# Editing an antibody Fv against Mycobacterium YbaB

The target is the nucleoid-associated protein YbaB from Mycobacterium.

Target sequence: MRPEVEQLLQQWNSVLSLLDEQVERMRTEAFAVSDQTGTVEITVNGQLRLVDLRIDPGILGLGAQEVSERINEALSEAMVFANENVDAEVSELESRVVEALAKLRDSPPAQ

Starting Fv, numbered sequentially along each chain: VH: EVTLKESGPALVKPTQTLTLTCTFSGFSLEYDEIAVGWIRQPPGKALEWLANIYADDDKYYNPSLKNRLTISKDTSKNQVVLTMTNMDPVDTATYYCARVLFRIIRVWGQGTMVTVSS VL: DIQMTQSPSSLSASVGDRVTITCLASEDIDGELAWYQQKPGKAPKLLIYASYVLMSGVPSRFSGSGSGTDYTLTISSLQPEDFATYYCQQYYTDVYTFGGGTKVEIK

Predicted structure:
């Protein structure tokens, strides 16, 4: 008979849903970081993909090398910021998965 | 680093005109994506937006105060000036100037307290 | 004018509580909403723009969500340094409007 097996499969599908939720969150969330001067802003998602770049037009006259240096600074810091947030998200996800699996084990056994 | 600093009188008598100057550094008000705005906050009360001025000299005012407000800029001095006529004790507030980039208020000055009292 | 109705006007919560602040626009603002934090005696600080984009230096316990007319700021685990007044603000039109503020006090 399969009732215990069907509950394990249901719990497995719940875990897969949690994982799918996290992947979607990482695609759709956004983290914005500026360089130290506040004139360049990089936005990345939780997958570390660049989703927006904003440059204060007031610095375009400073030349390509200066603009590029500010872009690289903001990008480096954006990667750090996004990674810190994703690490916290993954820790939360691990807790939710452990909790979901524990609920199956805590069902009272049939007498 | 982008900074803004408000200056003007701390005390104004009723009916007088308030003139506030925002002096800023770290950016130029020469590009259409950039504005300088003014926001005020009466003691213990909510924020109230007053006006924005853009590099192309487009100006936007809070409609409830439009007949009392004038905003202007001097880009050579990195300054924006707000003038508010017919001051009343209810206009007592902290006045902030702020940098707007891509329509978002991103950086605020420290604010200056203006008291309107006899 | 687009009116921004913010609720609650004040709340008191314990360290570690999940806090939710709601901002309702009188018309669709297409996600063009910012959240500011203001501590006593200080200028406001931008936390979030575009309804959900978190500014660097803002702790990950802060998040924003919403669309259309309904927007929410969430603090997932309230910390002592989070006591402050929070404001929403729309920038969809050229006439900017703020919510009335939500004062968050720690028990």

All structures and binding outcomes here are computed predictions rather than measurements.

## Heavy Y to A at position 31 and L to T at position 101

Heavy Y31 rests on target P57 and G58, while heavy L101 has no steady contact. Would these edits make the complex more or less stable?

Result: More stable, by prediction, and this mutant becomes the parent. Heavy A31 meets target D56, heavy T101 grazes target G38, and heavy F102 gains target T39. Removing the bulky ring may let the loops settle closer, though either edit could be responsible.

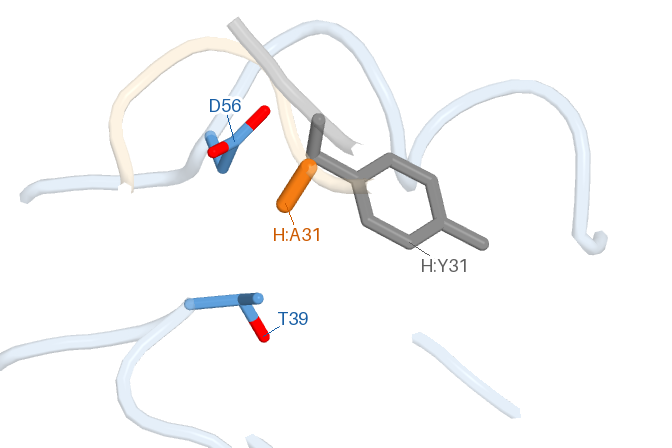
Heavy Y to A at position 31 near target T39 and D56, with the old binder laid onto the new pose (old side chain gray, new orange, target blue). The close-ups each come from a single predicted structure, whose polar contacts are dashed; the description keeps to bonds found in a majority of the models.

## Heavy E to M at position 33 and light M to V at position 55

Heavy E33 lies against target D56 and forms a backbone hydrogen bond with it. Light M55 grazes target A32 and F81. What is the binding outcome?

Result: A large predicted improvement, and both edits carry forward. Both positions keep their contacts, and heavy D32 gains target G58. Removing a negative charge beside target D56 plausibly helps, but neither edit is tested alone.

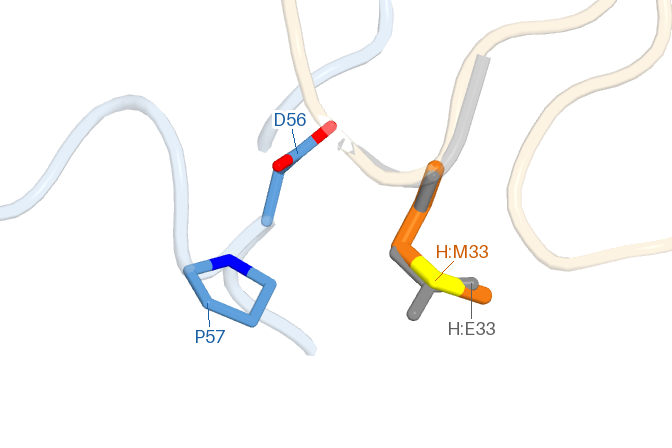
Heavy E to M at position 33, with target D56 and P57.

## Heavy F to I at position 102

Heavy F102, in CDR-H3, lies across target T39, E41, R54, I55 and D56. Does isoleucine favor or disfavor binding?

Result: It strongly disfavors predicted binding, so the parent stays. The mutant cannot be placed reliably on the target. A branched side chain probably cannot cover these strands as a flat ring does.

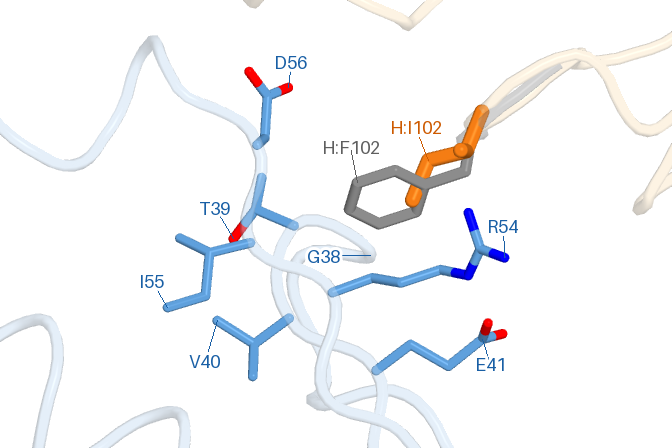
Heavy F to I at position 102, with target G38 to E41 and R54 to D56.

## Heavy F to R at position 102

The patch under heavy F102 includes the acidic target residues E41 and D56. Would arginine be a gain or a loss?

Result: A large predicted loss, and the parent keeps phenylalanine. Again no reliable binding arrangement emerges. Both replacements suggest that the ring supplies something neither hydrophobicity nor positive charge alone provides.

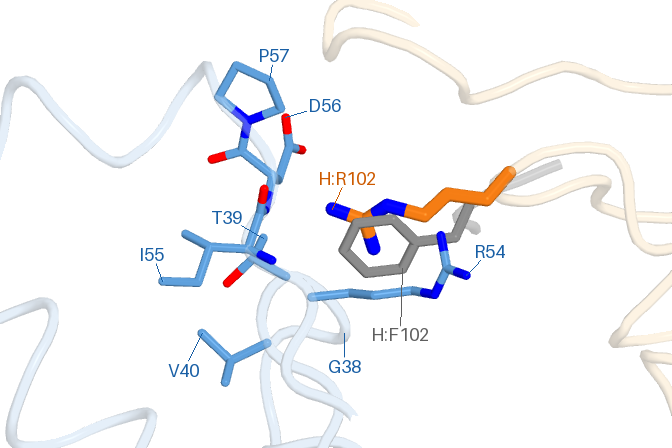
Heavy F to R at position 102, with target G38 to V40 and R54 to P57.

## Light Y to R at position 49

Light Y49, a framework residue, touches target A32 and hydrogen-bonds to target E41. Does arginine hurt binding?

Result: No, it is predicted to help, and this mutant becomes the parent. Light R49 forms a salt bridge with target E41 and a hydrogen bond to T43, while light S60 gains target F31. These gains seem to outweigh repulsion from nearby target R54.

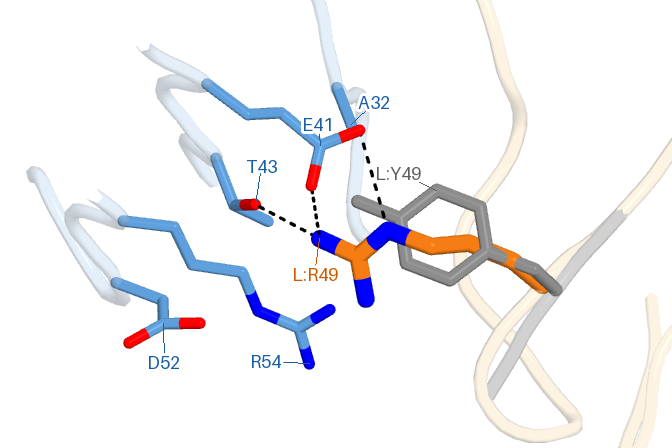
Light Y to R at position 49, with target E41, T43 and R54.

## Heavy T to K at position 101 and light R to Y at position 49

Heavy T101 grazes target G38, and light R49 bonds to target E41 and T43. Is this mutant expected to keep, gain or lose binding?

Result: It is expected to lose much binding, so the parent stands. Heavy K101 takes over the bridge to target E41 and bonds to S34, but heavy D32, heavy R99 and light S60 lose contacts. Bridging from another position apparently does not compensate.

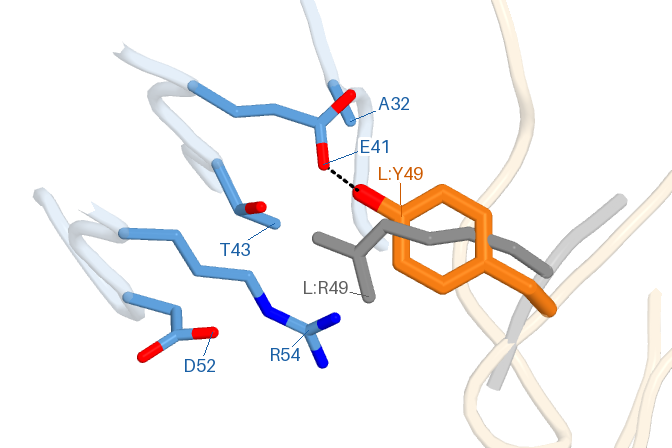
Light R to Y at position 49, with target A32, E41 and T43.

## Heavy A to I at position 31 and light R to Y at position 49

Heavy A31 brushes target T39, D56 and I59, while light R49 pairs with target E41. Would the edited complex be more or less stable?

Result: Far less stable, as modelled, and neither edit is kept. Heavy I31 presses closer to the same residues, but heavy D32 loses its hydrogen bonds to target D56 and G58. Crowding may add to the cost of losing the light-chain salt bridge.

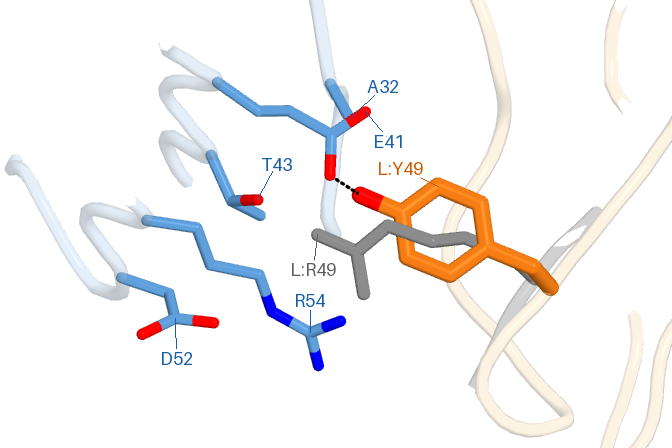
Light R to Y at position 49, beside target A32, E41 and R54.

## Heavy D to E at position 32 and light R to Y at position 49

Heavy D32 hydrogen-bonds with target D56 and G58, and light R49 with target T43, alongside its bridge to E41. What happens to binding?

Result: A large predicted reduction, leaving the parent unchanged. Heavy E32 trades target G58 for P57, and light Y49 cannot form a salt bridge. The longer acid may fit poorly, though its share of the loss is unknown.

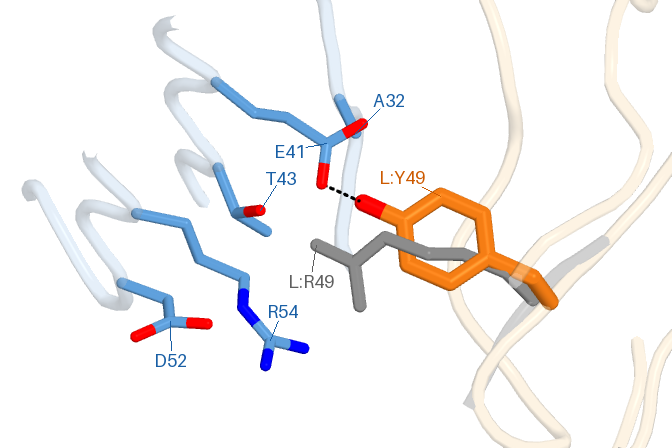
Light R to Y at position 49, near target E41, T43 and D52.

## Light V to I at position 53

Light V53, in CDR-L2, sits against target A30, A32 and T43. Does isoleucine favor or disfavor binding?

Result: Neither, by prediction, so the parent keeps valine. Light I53 also reaches target F31, but the extra carbon seems merely tolerated.

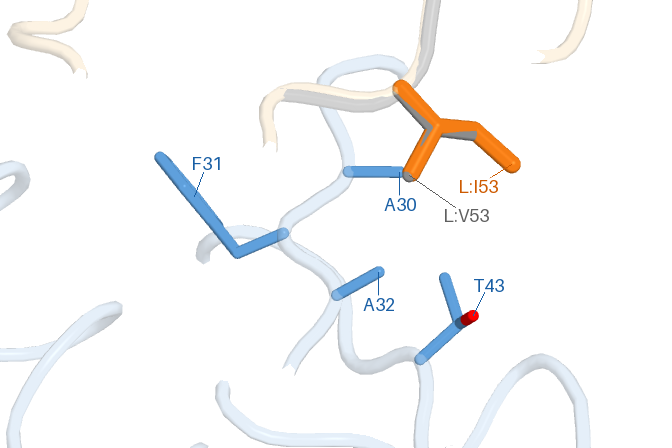
Light V to I at position 53, with target A30 to A32 and T43.

## Light V to I at position 53 and L to H at position 54

Light V53 touches target A30, A32 and T43. Light L54 pairs its backbone with target A30 and A32 and nestles against F31 and F81. Would these edits be a gain or a loss?

Result: A predicted loss, and both are dropped. Both positions retain their contacts, but light S56 and S60 lose hydrogen bonds to target A32 and N85, respectively. Since isoleucine alone is neutral, the likely cause is polar histidine facing two phenylalanines.

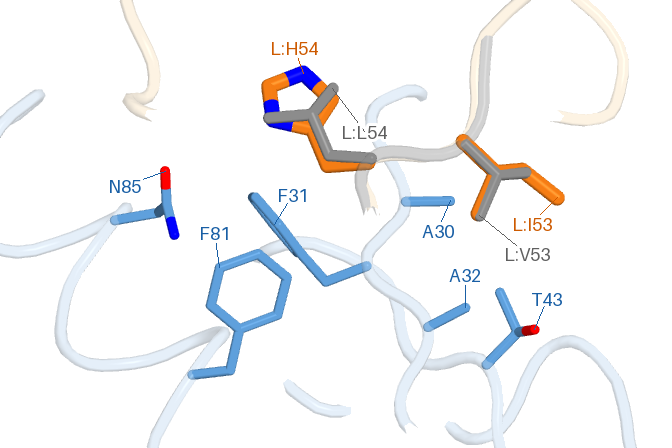
Light V to I at position 53 and L to H at position 54, with target A30 to A32 and F81.

## Heavy M to H at position 33

Heavy M33 rests on target D56 and makes a backbone hydrogen bond to it. Does histidine hurt binding?

Result: Yes, it hurts predicted binding, so methionine stays. Heavy H33 adds target P57, but heavy D32, light L54 and light S60 lose contacts. The rigid ring may shift the binder where flexible methionine adapts.

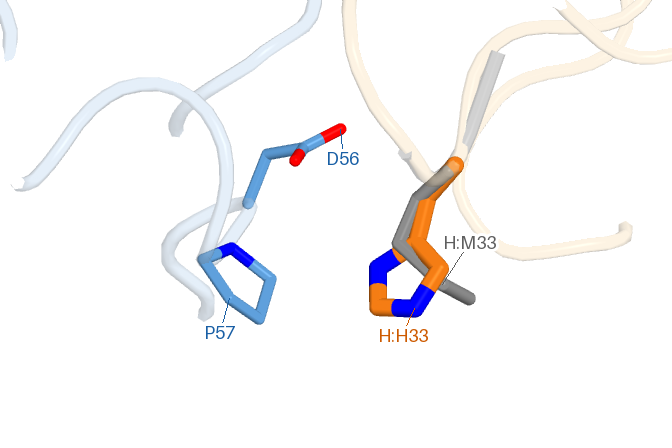
Heavy M to H at position 33, with target D56 and P57.

## Heavy I to L at position 34 and light S to G at position 56

Heavy I34 skims target T37, T39 and D56. Light S56 pairs its backbone with target A32. Should this mutant keep, gain or lose binding?

Result: It is expected to keep it, and the parent stays. Heavy L34 still skims target D56, and light G56 preserves the backbone bond, suggesting that neither side chain contributes much.

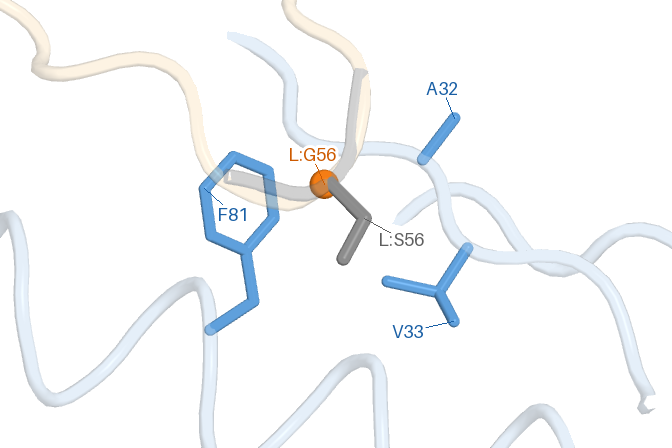
Light S to G at position 56, with target A32, V33 and F81.

## Heavy A to L at position 31

Heavy A31 makes only faint contact with target T39, D56 and I59. Would leucine make the complex more or less stable?

Result: Less stable, as computed, so alanine stays. Heavy L31 leans on target G58 and I59, while heavy D32 loses its hold on target G58. As with isoleucine, bulk here seems to displace a useful neighbor.

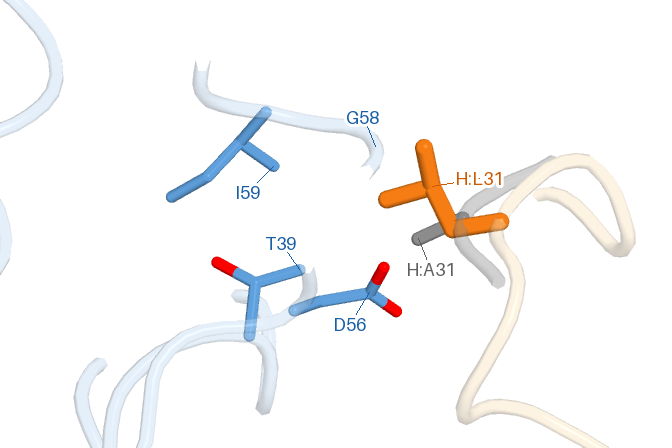
Heavy A to L at position 31, with target T39, D56, G58 and I59.

## Light V to S at position 53

Light V53 covers target A30, A32 and T43. What is the binding outcome with serine?

Result: A predicted reduction, and the parent stands. Light S53 hardly reaches those residues, although light R49 gains target A32. Since valine and isoleucine fare alike, this patch probably needs a nonpolar side chain of roughly their size.

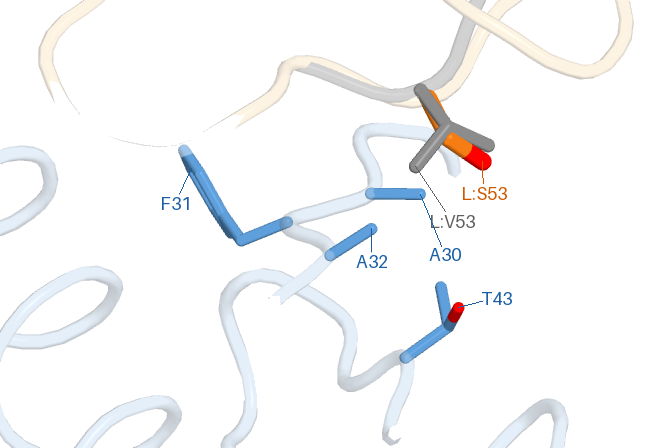
Light V to S at position 53, with target A30 to A32 and T43.

## Heavy D to S at position 32 and R to E at position 99

Heavy D32 bonds to target D56 and G58, and heavy R99 to the backbone of target T37. Do these edits favor or disfavor binding?

Result: They strongly disfavor modelled binding and are dropped. Heavy S32 bonds only to target D56, heavy E99 has no steady contact, and heavy R106 loses its salt bridge with target E41. Reversing a charge near this acidic surface may be costly, but the two effects cannot be separated.

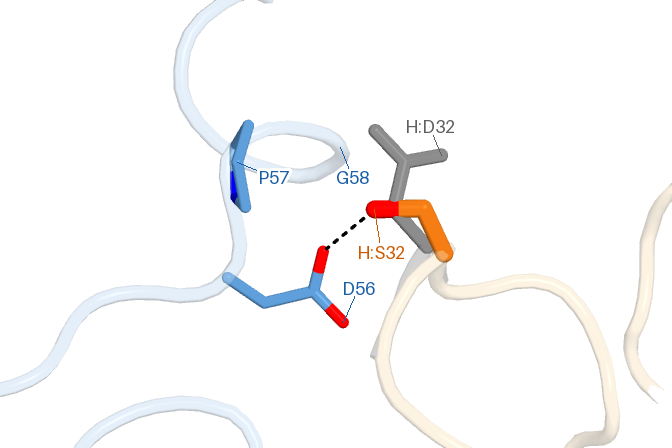
Heavy D to S at position 32, with target D56, P57 and G58.

## Light R to Y at position 49 and Y to F at position 52

Light R49 bonds to target E41 and T43, and light Y52 rests on target A30. Would these edits be a gain or a loss?

Result: A predicted loss, so neither is kept. Light F52 retains target A30, while light Y49 hydrogen-bonds to target E41 and R54. The missing salt bridge is the likelier cause, given arginine's earlier benefit on its own.

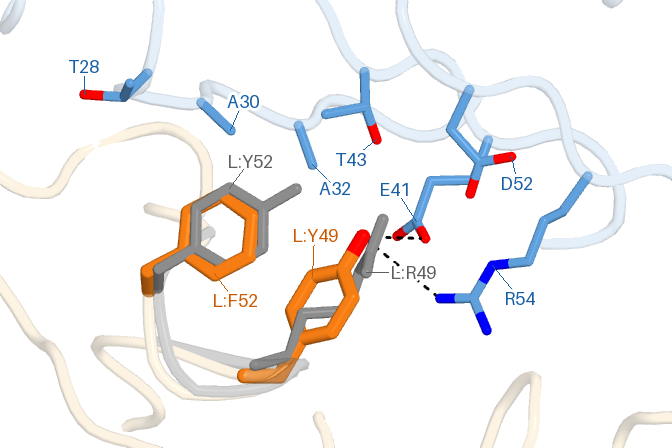
Light R to Y at position 49 and Y to F at position 52, with target A30, E41 and R54.

## The best design and what the target wants

The best design carries heavy A31, M33 and T101 with light R49 and V55, and is predicted to bind far better than the start.

Final sequence: VH: EVTLKESGPALVKPTQTLTLTCTFSGFSLEADMIAVGWIRQPPGKALEWLANIYADDDKYYNPSLKNRLTISKDTSKNQVVLTMTNMDPVDTATYYCARVTFRIIRVWGQGTMVTVSS VL: DIQMTQSPSSLSASVGDRVTITCLASEDIDGELAWYQQKPGKAPKLLIRASYVLVSGVPSRFSGSGSGTDYTLTISSLQPEDFATYYCQQYYTDVYTFGGGTKVEIK

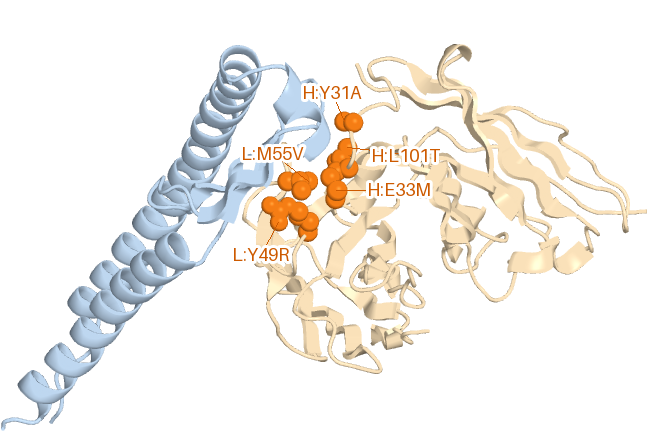
The final complex, with the target pale blue, the binder pale orange and side chains that differ from the start as orange spheres.

On the heavy chain, the predictions favor phenylalanine at 102 across the target's strands. Beside target D56 to G58, they favor a small residue at heavy 31 and a flexible, neutral one at heavy 33. Heavy D32, R99 and R106 supply polar contacts that look worth preserving, though none is tested alone.

On the light chain, they favor arginine at 49 facing target E41, valine or isoleucine at 53, and leucine at 54 against target F31 and F81. Light 54 and 56 also pair backbones with a target strand, while light S60 bonds to the target's helices.

They argue against losing the heavy 102 ring or the light 49 charge, adding bulk at heavy 31, and placing polar side chains at light 53 or 54. A new contact is unlikely to help if it dislodges existing ones.